Designing a nanobody against a DUF4250 domain-containing protein

This site on a DUF4250 domain-containing protein from Gammaproteobacteria posed a problem of mixed chemistry. Its helices presented flexible, greasy methionines and a phenylalanine among polar and charged groups, with the chain's N-terminus nearby. Covering such a surface meant shielding hydrocarbon from water without leaving polar atoms unpaired.

The target sequence was: MHLSNKMLDTMDAFMLLSVVNMKLRNEYSNLTTLCNACDIDCNALQQKLHSIDMEYYPDSNQFR

The starting binder, a 126-residue nanobody, was: QVQLQESGGGLVQPGGSLRLSCAASGFTLGDNDMYWVRQAPEKGLEWVSTILAPDGSIYYKDSVKGRFTVSRDNAKNTLYLQMNSLKPEDAAQYYCAKLIDDDDEEYEDYDDYFYRGQGTQVTVSS

Folding the sequences together gives this model.
Amino acid sequence: MHLSNKMLDTMDAFMLLSVVNMKLRNEYSNLTTLCNACDIDCNALQQKLHSIDMEYYPDSNQFR
Amino acid sequence: QVQLQESGGGLVQPGGSLRLSCAASGFTLGDNDMYWVRQAPEKGLEWVSTILAPDGSIYYKDSVKGRFTVSRDNAKNTLYLQMNSLKPEDAAQYYCAKLIDDDDEEYEDYDDYFYRGQGTQVTVSS
């Protein structure tokens, strides 16, 4: 299952948060690996989730 | 298996109120992020509100803030949307939604990541 830059652009930020956290929990050990595997703009992902006050925490491998 | 069943829709006049219900089975509603989304004819799904599982934080689309209220009854495993001051632009098929945890396919749309029920129709007419 791949996130895409289209989804990054069009999906609501809270729904995107759920998808990203699910993939980090189930498939990827860190955010960089997720972004590389899905070929998505990692800075844009982080900026979108930051707009709803969510930041990536490496210790838990989740946005919160 | 995950199932969601929306109800409570109907015909109301502008300024009227409806309360939608979303009965969930196959999972614990209070342990999951939940969403209300809506779809008007020939339009895509539009996000309406979110309730986040960890602390119960609730967020709304700007156009419904102050008019719509999300709540849940964990004992009944049911999510609610109280809609007040309804406007013609609120007319749509309303769905509750939950993330699909084990989707391995490539997708480009909301529907590919989220369970939803058959929806309940809200119609606003003078």

All structures and binding outcomes here were computed predictions, not measurements. Residues were numbered sequentially along each chain, not by an antibody scheme, and every edit was made in the binder.

In the starting complex, the binder's Y35 in CDR1, V37 and W47 in the framework, and T50 and Y59 in CDR2 together covered target F14 and M15. Binder D33 and Y35 hydrogen-bonded to target S18, while CDR3 reached across target M1, H2, M7, M11, M15, V19 and M22.

The affinity of the first mutant, Y107W with F114M, was estimated to be close to that of the starting design. In CDR3, the tryptophan lay against target M1, L3, M7 and V19, where the tyrosine had only grazed the surface. The methionine kept target M15 but lost V19, so gains and losses may have cancelled.

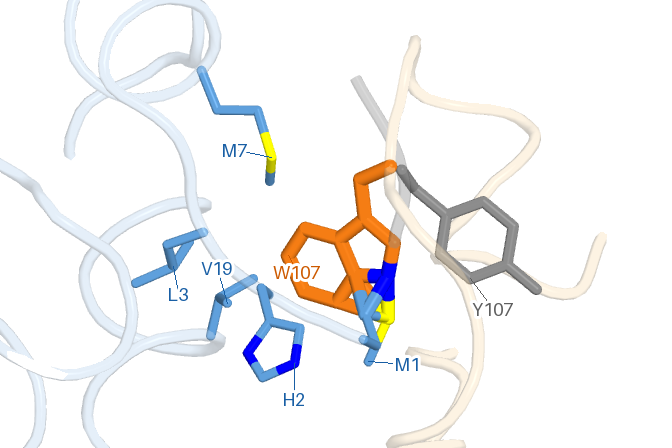
Y107W beside target M1, H2, L3, M7 and V19, with the old side chain gray, the new one orange and target residues blue. Each close-up shows one of several predicted models, with close polar atoms joined by dashes; a bond that most other predictions lack is treated as absent in the text.

For L52Y with Y113K, the prediction was essentially no change. The new CDR2 tyrosine rested on target S18. In CDR3, Y113 had covered target M1, M7, M11 and V19, whereas lysine reached only M7. A new salt bridge from binder D33 to target R25 may have helped offset that loss.

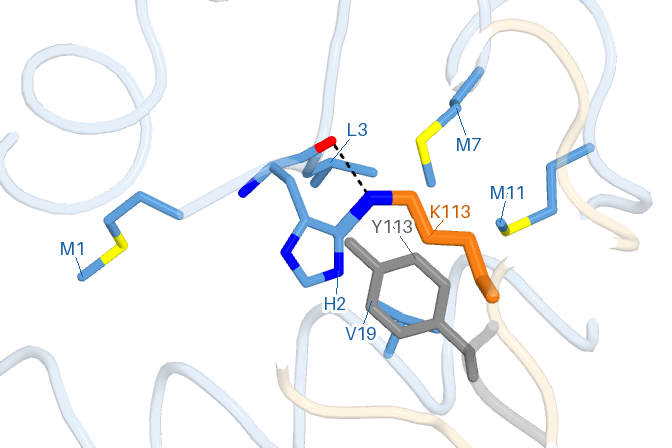
Y113K with target M1, H2, L3, M7, M11 and V19.

With L29I and E105Y introduced, the computed affinity held steady. Position 29 in CDR1 made no lasting contact in either form, and position 105 in CDR3 only brushed target M1 and H2 before and after. Neither new side chain appeared to have much to engage.

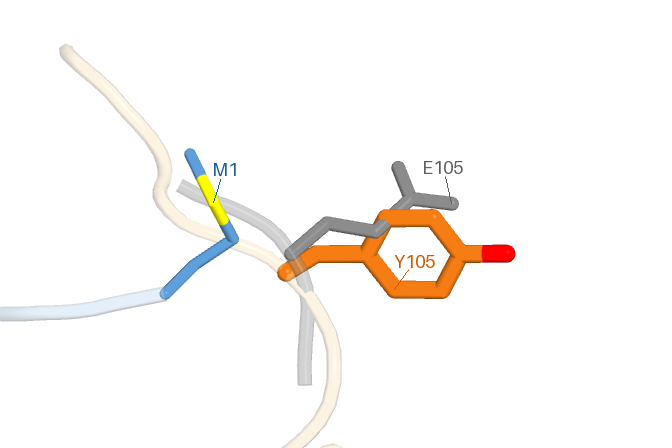
E105Y near target M1.

I100V, D103V and Y110V, all in CDR3, yielded a binder predicted to match the starting design. Position 100 stayed peripheral, while binder V103 kept its contact with target M1 and added a hydrogen bond between their backbones. Binder V110 still covered target M11 and M15, suggesting that a small nonpolar group could stand in for the ring.

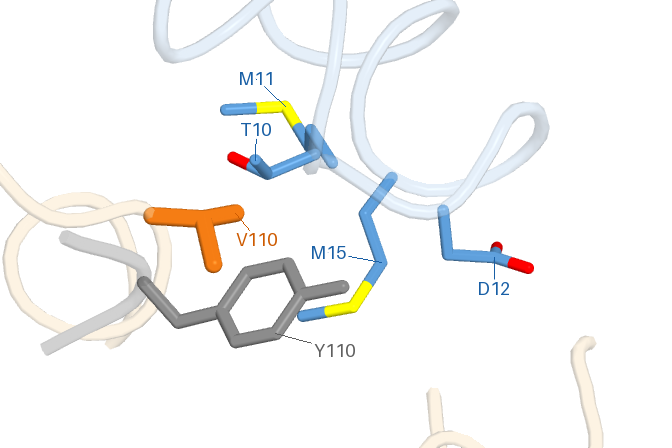
Y110V beside target T10, M11, D12 and M15.

The I100L and Y107I mutant was estimated to bind about as well as the starting design. Leucine skimmed target M22 as isoleucine had. Position 107 exchanged glancing contacts for a backbone hydrogen bond to target H2, while binder Y113 lost target M1 and gained K23, an apparently even trade.

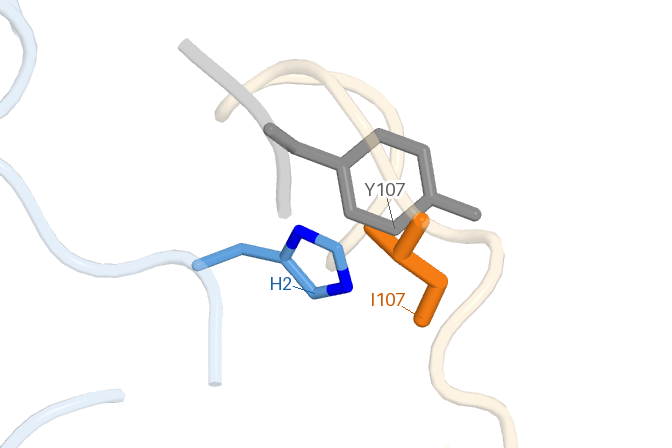
Y107I near target H2, with the old binder laid onto the new pose.

Pairing E105L with Y110F made no appreciable difference to predicted binding. The leucine found no regular partner, and the phenylalanine retained target M15 but let go of M11. The hydroxyl of binder Y110 therefore seemed dispensable in this setting.

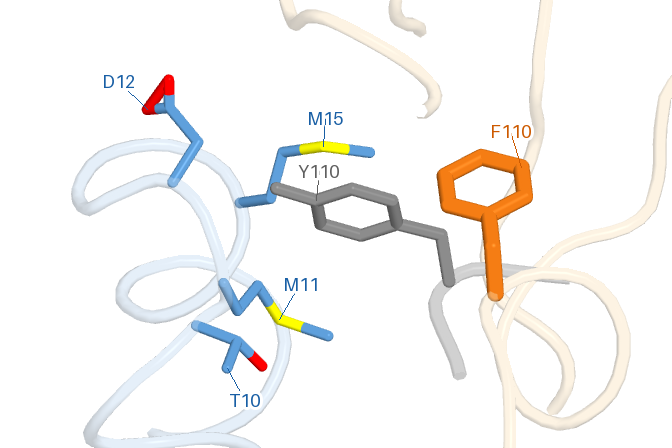
Y110F beside target T10, M11, D12 and M15.

When Y35M, Y59V and Y113K were introduced, predicted affinity fell. No reliable pose emerged, leaving the new contacts unknown. Binder Y35 and Y59 had both lain against target F14, and Y35 had supplied a hydrogen bond to target S18. Since Y113K had been tolerated alongside L52Y, suspicion fell on the other two edits, or on removing three interface rings at once.

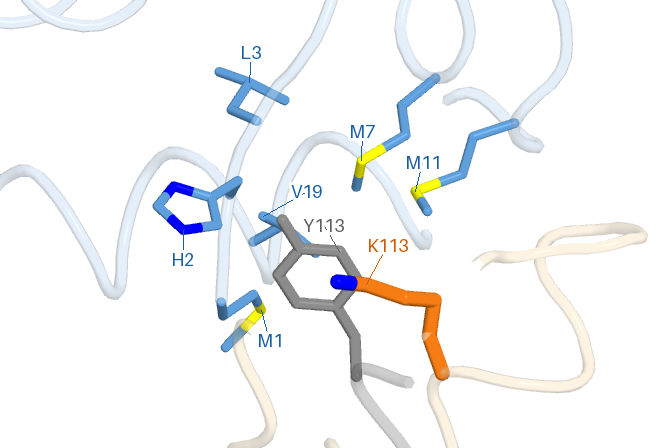
Y113K shown with target M1, H2, L3, M7, M11 and V19.

G30K in CDR1 and I58T in CDR2 gave a binder modelled as equivalent to the starting design. Neither position engaged the target consistently, before or after. Binder D33 lost its hydrogen bond to target S18 at no evident cost.

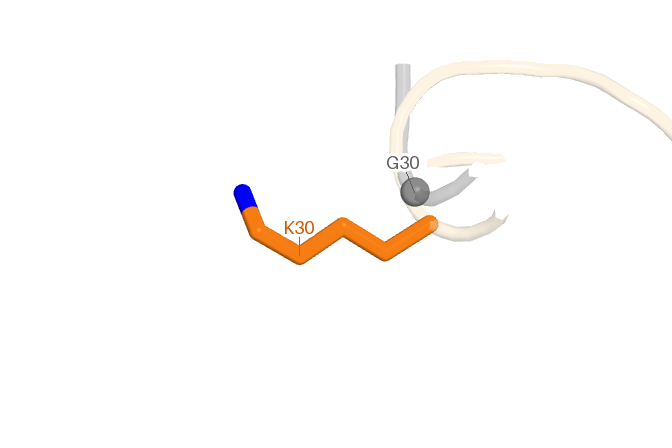
G30K, with no target residue close enough to be drawn.

Affinity with E108I and Y113Q was estimated to remain near the starting level. Position 108 in CDR3 lost its faint contact with target K6 and M7. Glutamine at 113 kept target M1 and M7 but gave up M11, V19 and a hydrogen bond to H2, again suggesting that this well-connected tyrosine was replaceable.

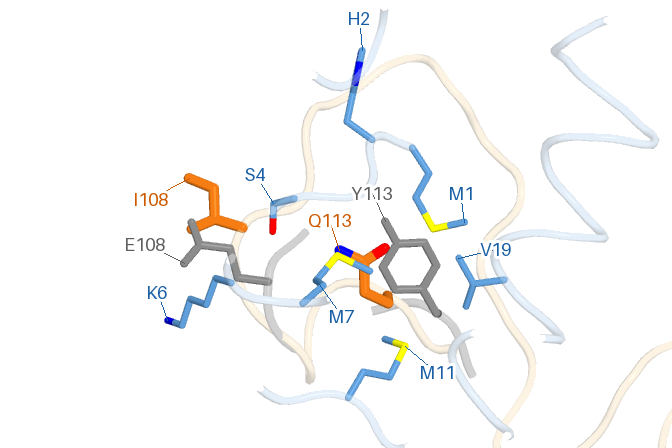
Y113Q and E108I with target M1, H2, S4, K6, M7, M11 and V19.

D103Y with F114A registered as neither a predicted gain nor a loss. Tyrosine met target M1 as aspartate had, while alanine hardly reached target M15 and lost V19. The pose shifted and binder L99 came against target M15, perhaps compensating for the missing ring.

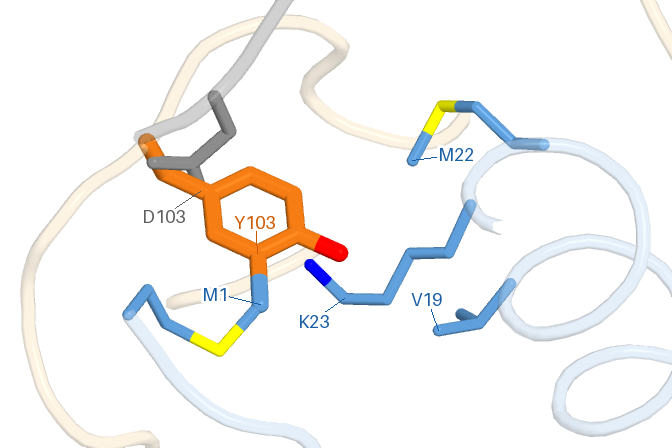
D103Y with target M1, V19, M22 and K23.

With G30K, I58T and F114L in place, computed affinity stayed level, and the starting design remained the best design so far. Positions 30 and 58 again had no steady partners. Leucine at 114 held target M15 without reaching V19, further evidence that this position did not require phenylalanine.

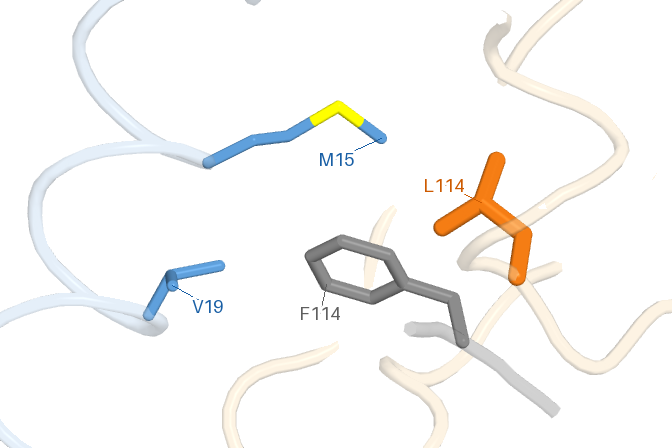
F114L beside target M15 and V19.

L99I and E106Y, applied together in CDR3, yielded a binder predicted to be tighter, and both were carried forward. Leucine had contacted target S18, V19 and M22, whereas isoleucine contacted M1 and V19, and binder D33, Y35 and L52 now closed around target S18. Tyrosine at 106 lay against target H2, as glutamate had. A better fit around the serine or a ring against the histidine could have helped, but neither edit was tested alone.

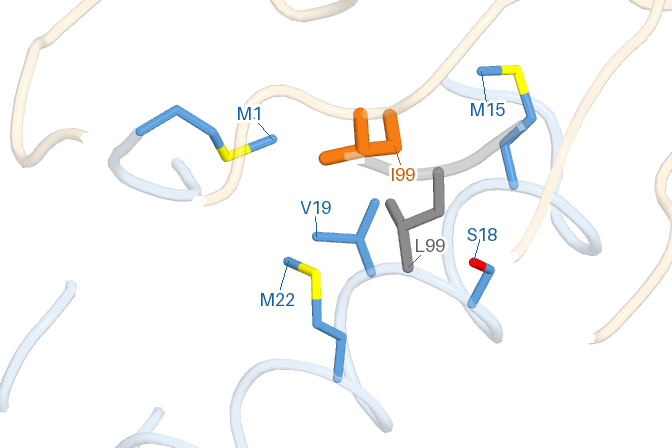
L99I among target M1, M15, S18, V19 and M22.

The affinity of the G30K and P54I mutant was estimated to be lower than that of the best design so far. The lysine made no lasting contact, and position 54 in CDR2 lost its light touch on target R25. Binder D33 and L52 both disengaged from target S18, so the cost may have come indirectly, through altered loop placement.

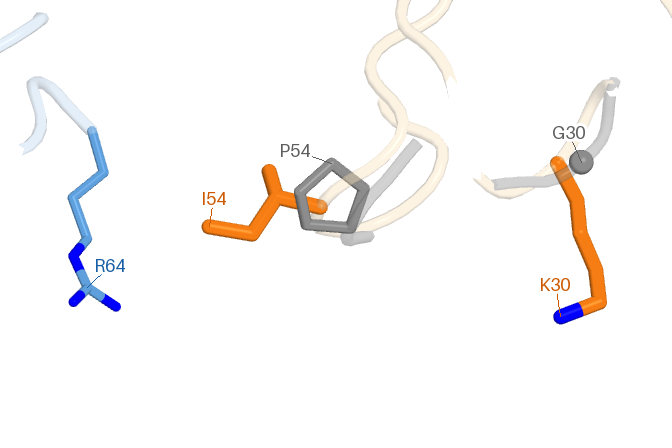
P54I and G30K with target R64, the old binder laid onto the new pose.

Combining L52I, P54I and F114L brought a large predicted improvement, and all three edits were kept. Position 52 still rested on target S18, position 54 grazed target R25, and position 114 met target M15, so the contacts did not explain the gain. Subtler changes in shape were possible. P54I had just appeared in a weaker mutant and F114L earlier in a neutral one, which cautioned against judging an edit apart from its companions.

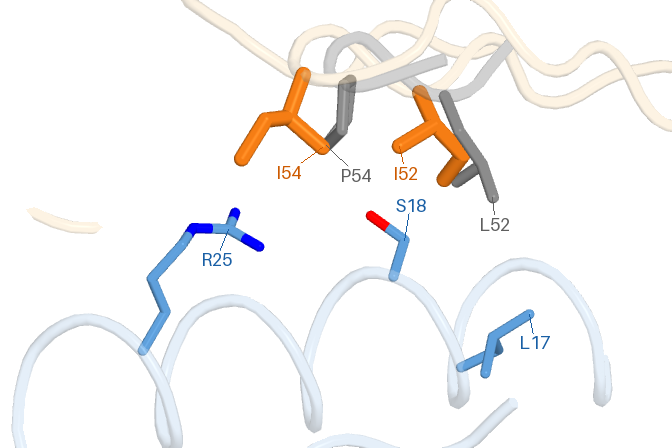
L52I and P54I beside target L17, S18 and R25.

With D111E and Y113R added in CDR3, predicted affinity rose sharply, making this the best design so far. Position 111 had no steady contact either way, and arginine kept only target M1 of the tyrosine's M1, M7 and M11. However, binder D101 gained a salt bridge to target K23 and a hydrogen bond to the backbone of target M1, while also nearing the like-charged target E27. The pair may have settled the acidic loop into a shape with better polar contacts.

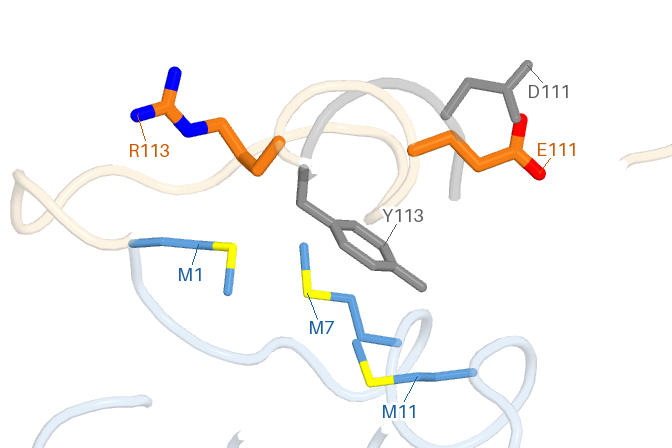
Y113R and D111E with target M1, M7 and M11.

I99E and Y110E produced a binder predicted to be far looser, and its pose could not be placed with confidence. Binder I99 had covered target M1 and V19, and binder Y110 had covered target M7, M11 and M15. Stripping water from carboxylates against such nonpolar groups is costly, which probably explained the loss, although each edit's share was unknown.

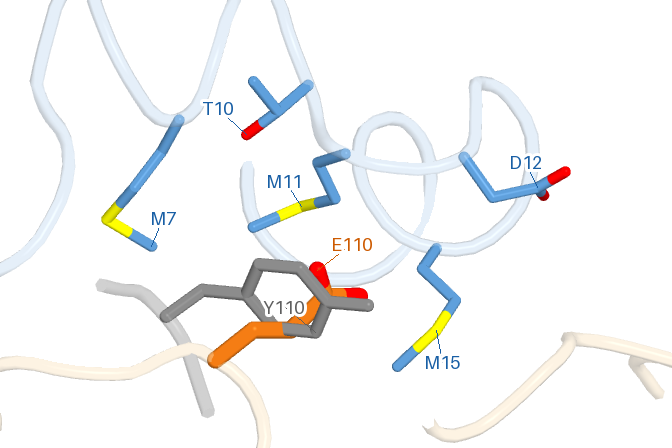
Y110E with target M7, T10, M11, D12 and M15.

The T50V, D104N and D109Q mutant was estimated to bind much more weakly than the best design so far. Valine made firmer contact with target F14 than threonine had. Asparagine removed a charge that had sat near target E27, but the position lost its backbone hydrogen bond to target H2, and glutamine gave up the salt bridge from binder D109 to target K6. These CDR3 losses plausibly outweighed the added packing.

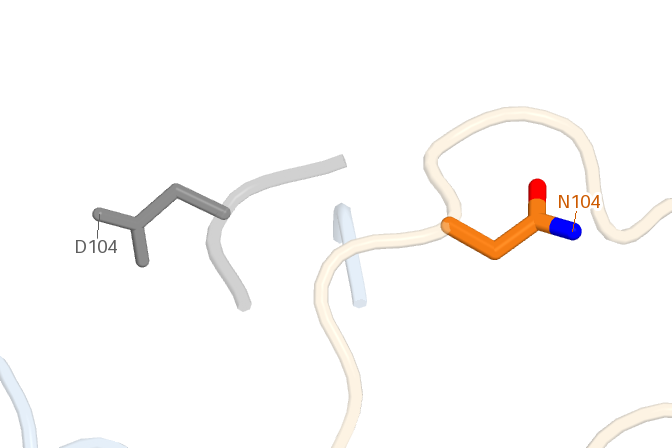
D104N with the old binder laid onto the new pose and no target residue close enough to be drawn.

I52Y with D109I amounted to a large predicted regression. Tyrosine kept target S18 and added contact with L17 and a hydrogen bond to the F14 backbone. Isoleucine at 109 merely brushed target M7, and both the salt bridge to target K6 and the backbone hydrogen bond from binder E108 to that lysine disappeared. Since tyrosine at 52 had been tolerated earlier, losing the charge pair seemed the likelier cause.

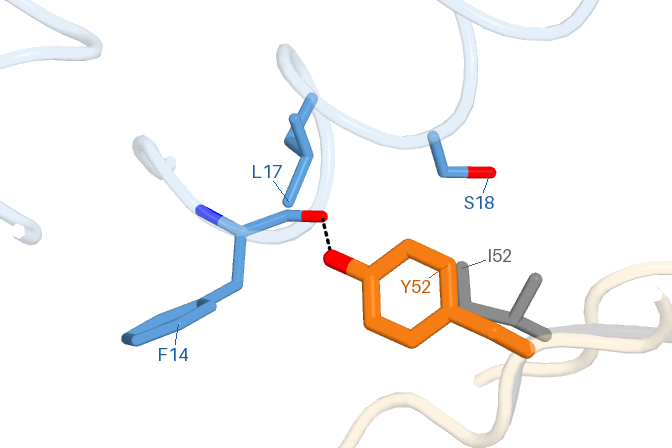
I52Y beside target F14, L17 and S18.

With I58T and E105G introduced, computed affinity fell. Position 58 remained out of contact, and glycine preserved the backbone pairing with target H2. Nearby, however, binder D103 lost a hydrogen bond to target M1, and binder Y106 lost its contact with target S4 and its hydrogen bond to target C38. Tyrosine and leucine at 105 had been tolerated in the starting design, as had I58T, so glycine's flexibility may have loosened the loop.

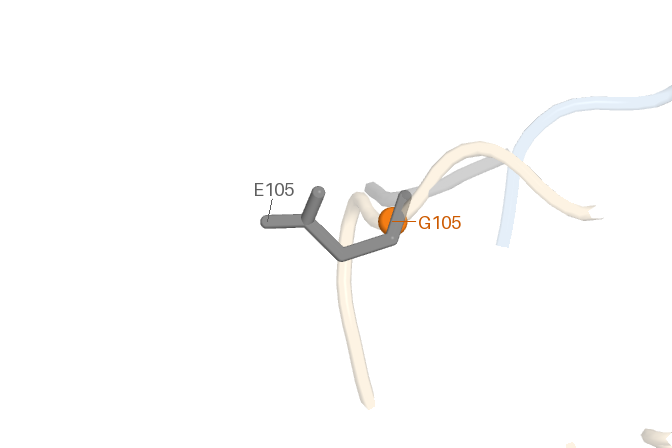
E105G, with no target residue near enough to be drawn.

The best design overall carried L52I, P54I, L99I, E106Y, D111E, Y113R and F114L, and was predicted to bind far better than the start, with a confidently modelled interface.

Its sequence was: QVQLQESGGGLVQPGGSLRLSCAASGFTLGDNDMYWVRQAPEKGLEWVSTIIAIDGSIYYKDSVKGRFTVSRDNAKNTLYLQMNSLKPEDAAQYYCAKIIDDDDEYYEDYEDRLYRGQGTQVTVSS

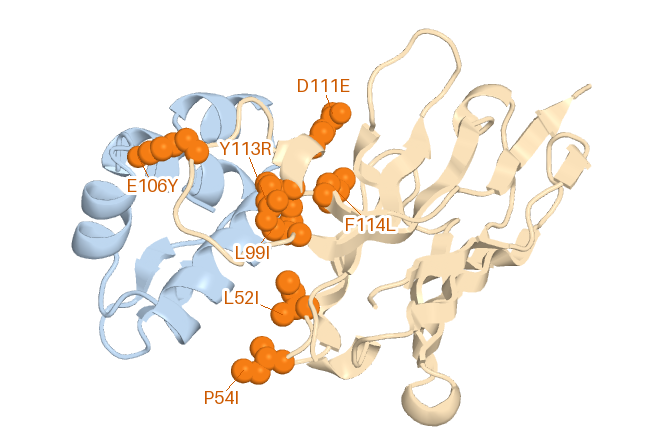
The whole final complex, with the target pale blue, the binder pale orange and side chains that differ from the start as orange spheres.

Taken together, the predictions favored nonpolar cover over the target's helices. Aromatic side chains at binder positions 35, 47 and 59 surrounded target F14 and M15, while binder D33 and Y35 hydrogen-bonded to target S18. Isoleucines at binder positions 52, 54 and 99 and leucine at 114 came with the gains, though always in combination. Binder position 110 accepted tyrosine, phenylalanine or valine in the starting design, pointing to a need for hydrophobic surface against the target's methionines.

Around that patch, the predictions favored polar anchoring by CDR3: binder D109 paired with target K6, binder D101 paired with target K23, and the backbone of binder residues 103 to 105 bonded to target M1 and H2. Binder Y106, E111 and R113 accompanied that arrangement. The changes to avoid, each inferred from combined edits, were acids at binder positions 99 and 110, loss of the charge at 109, glycine at 105, and joint removal of the rings at 35, 59 and 113. Extra contacts from a larger side chain were not enough on their own to raise predicted affinity.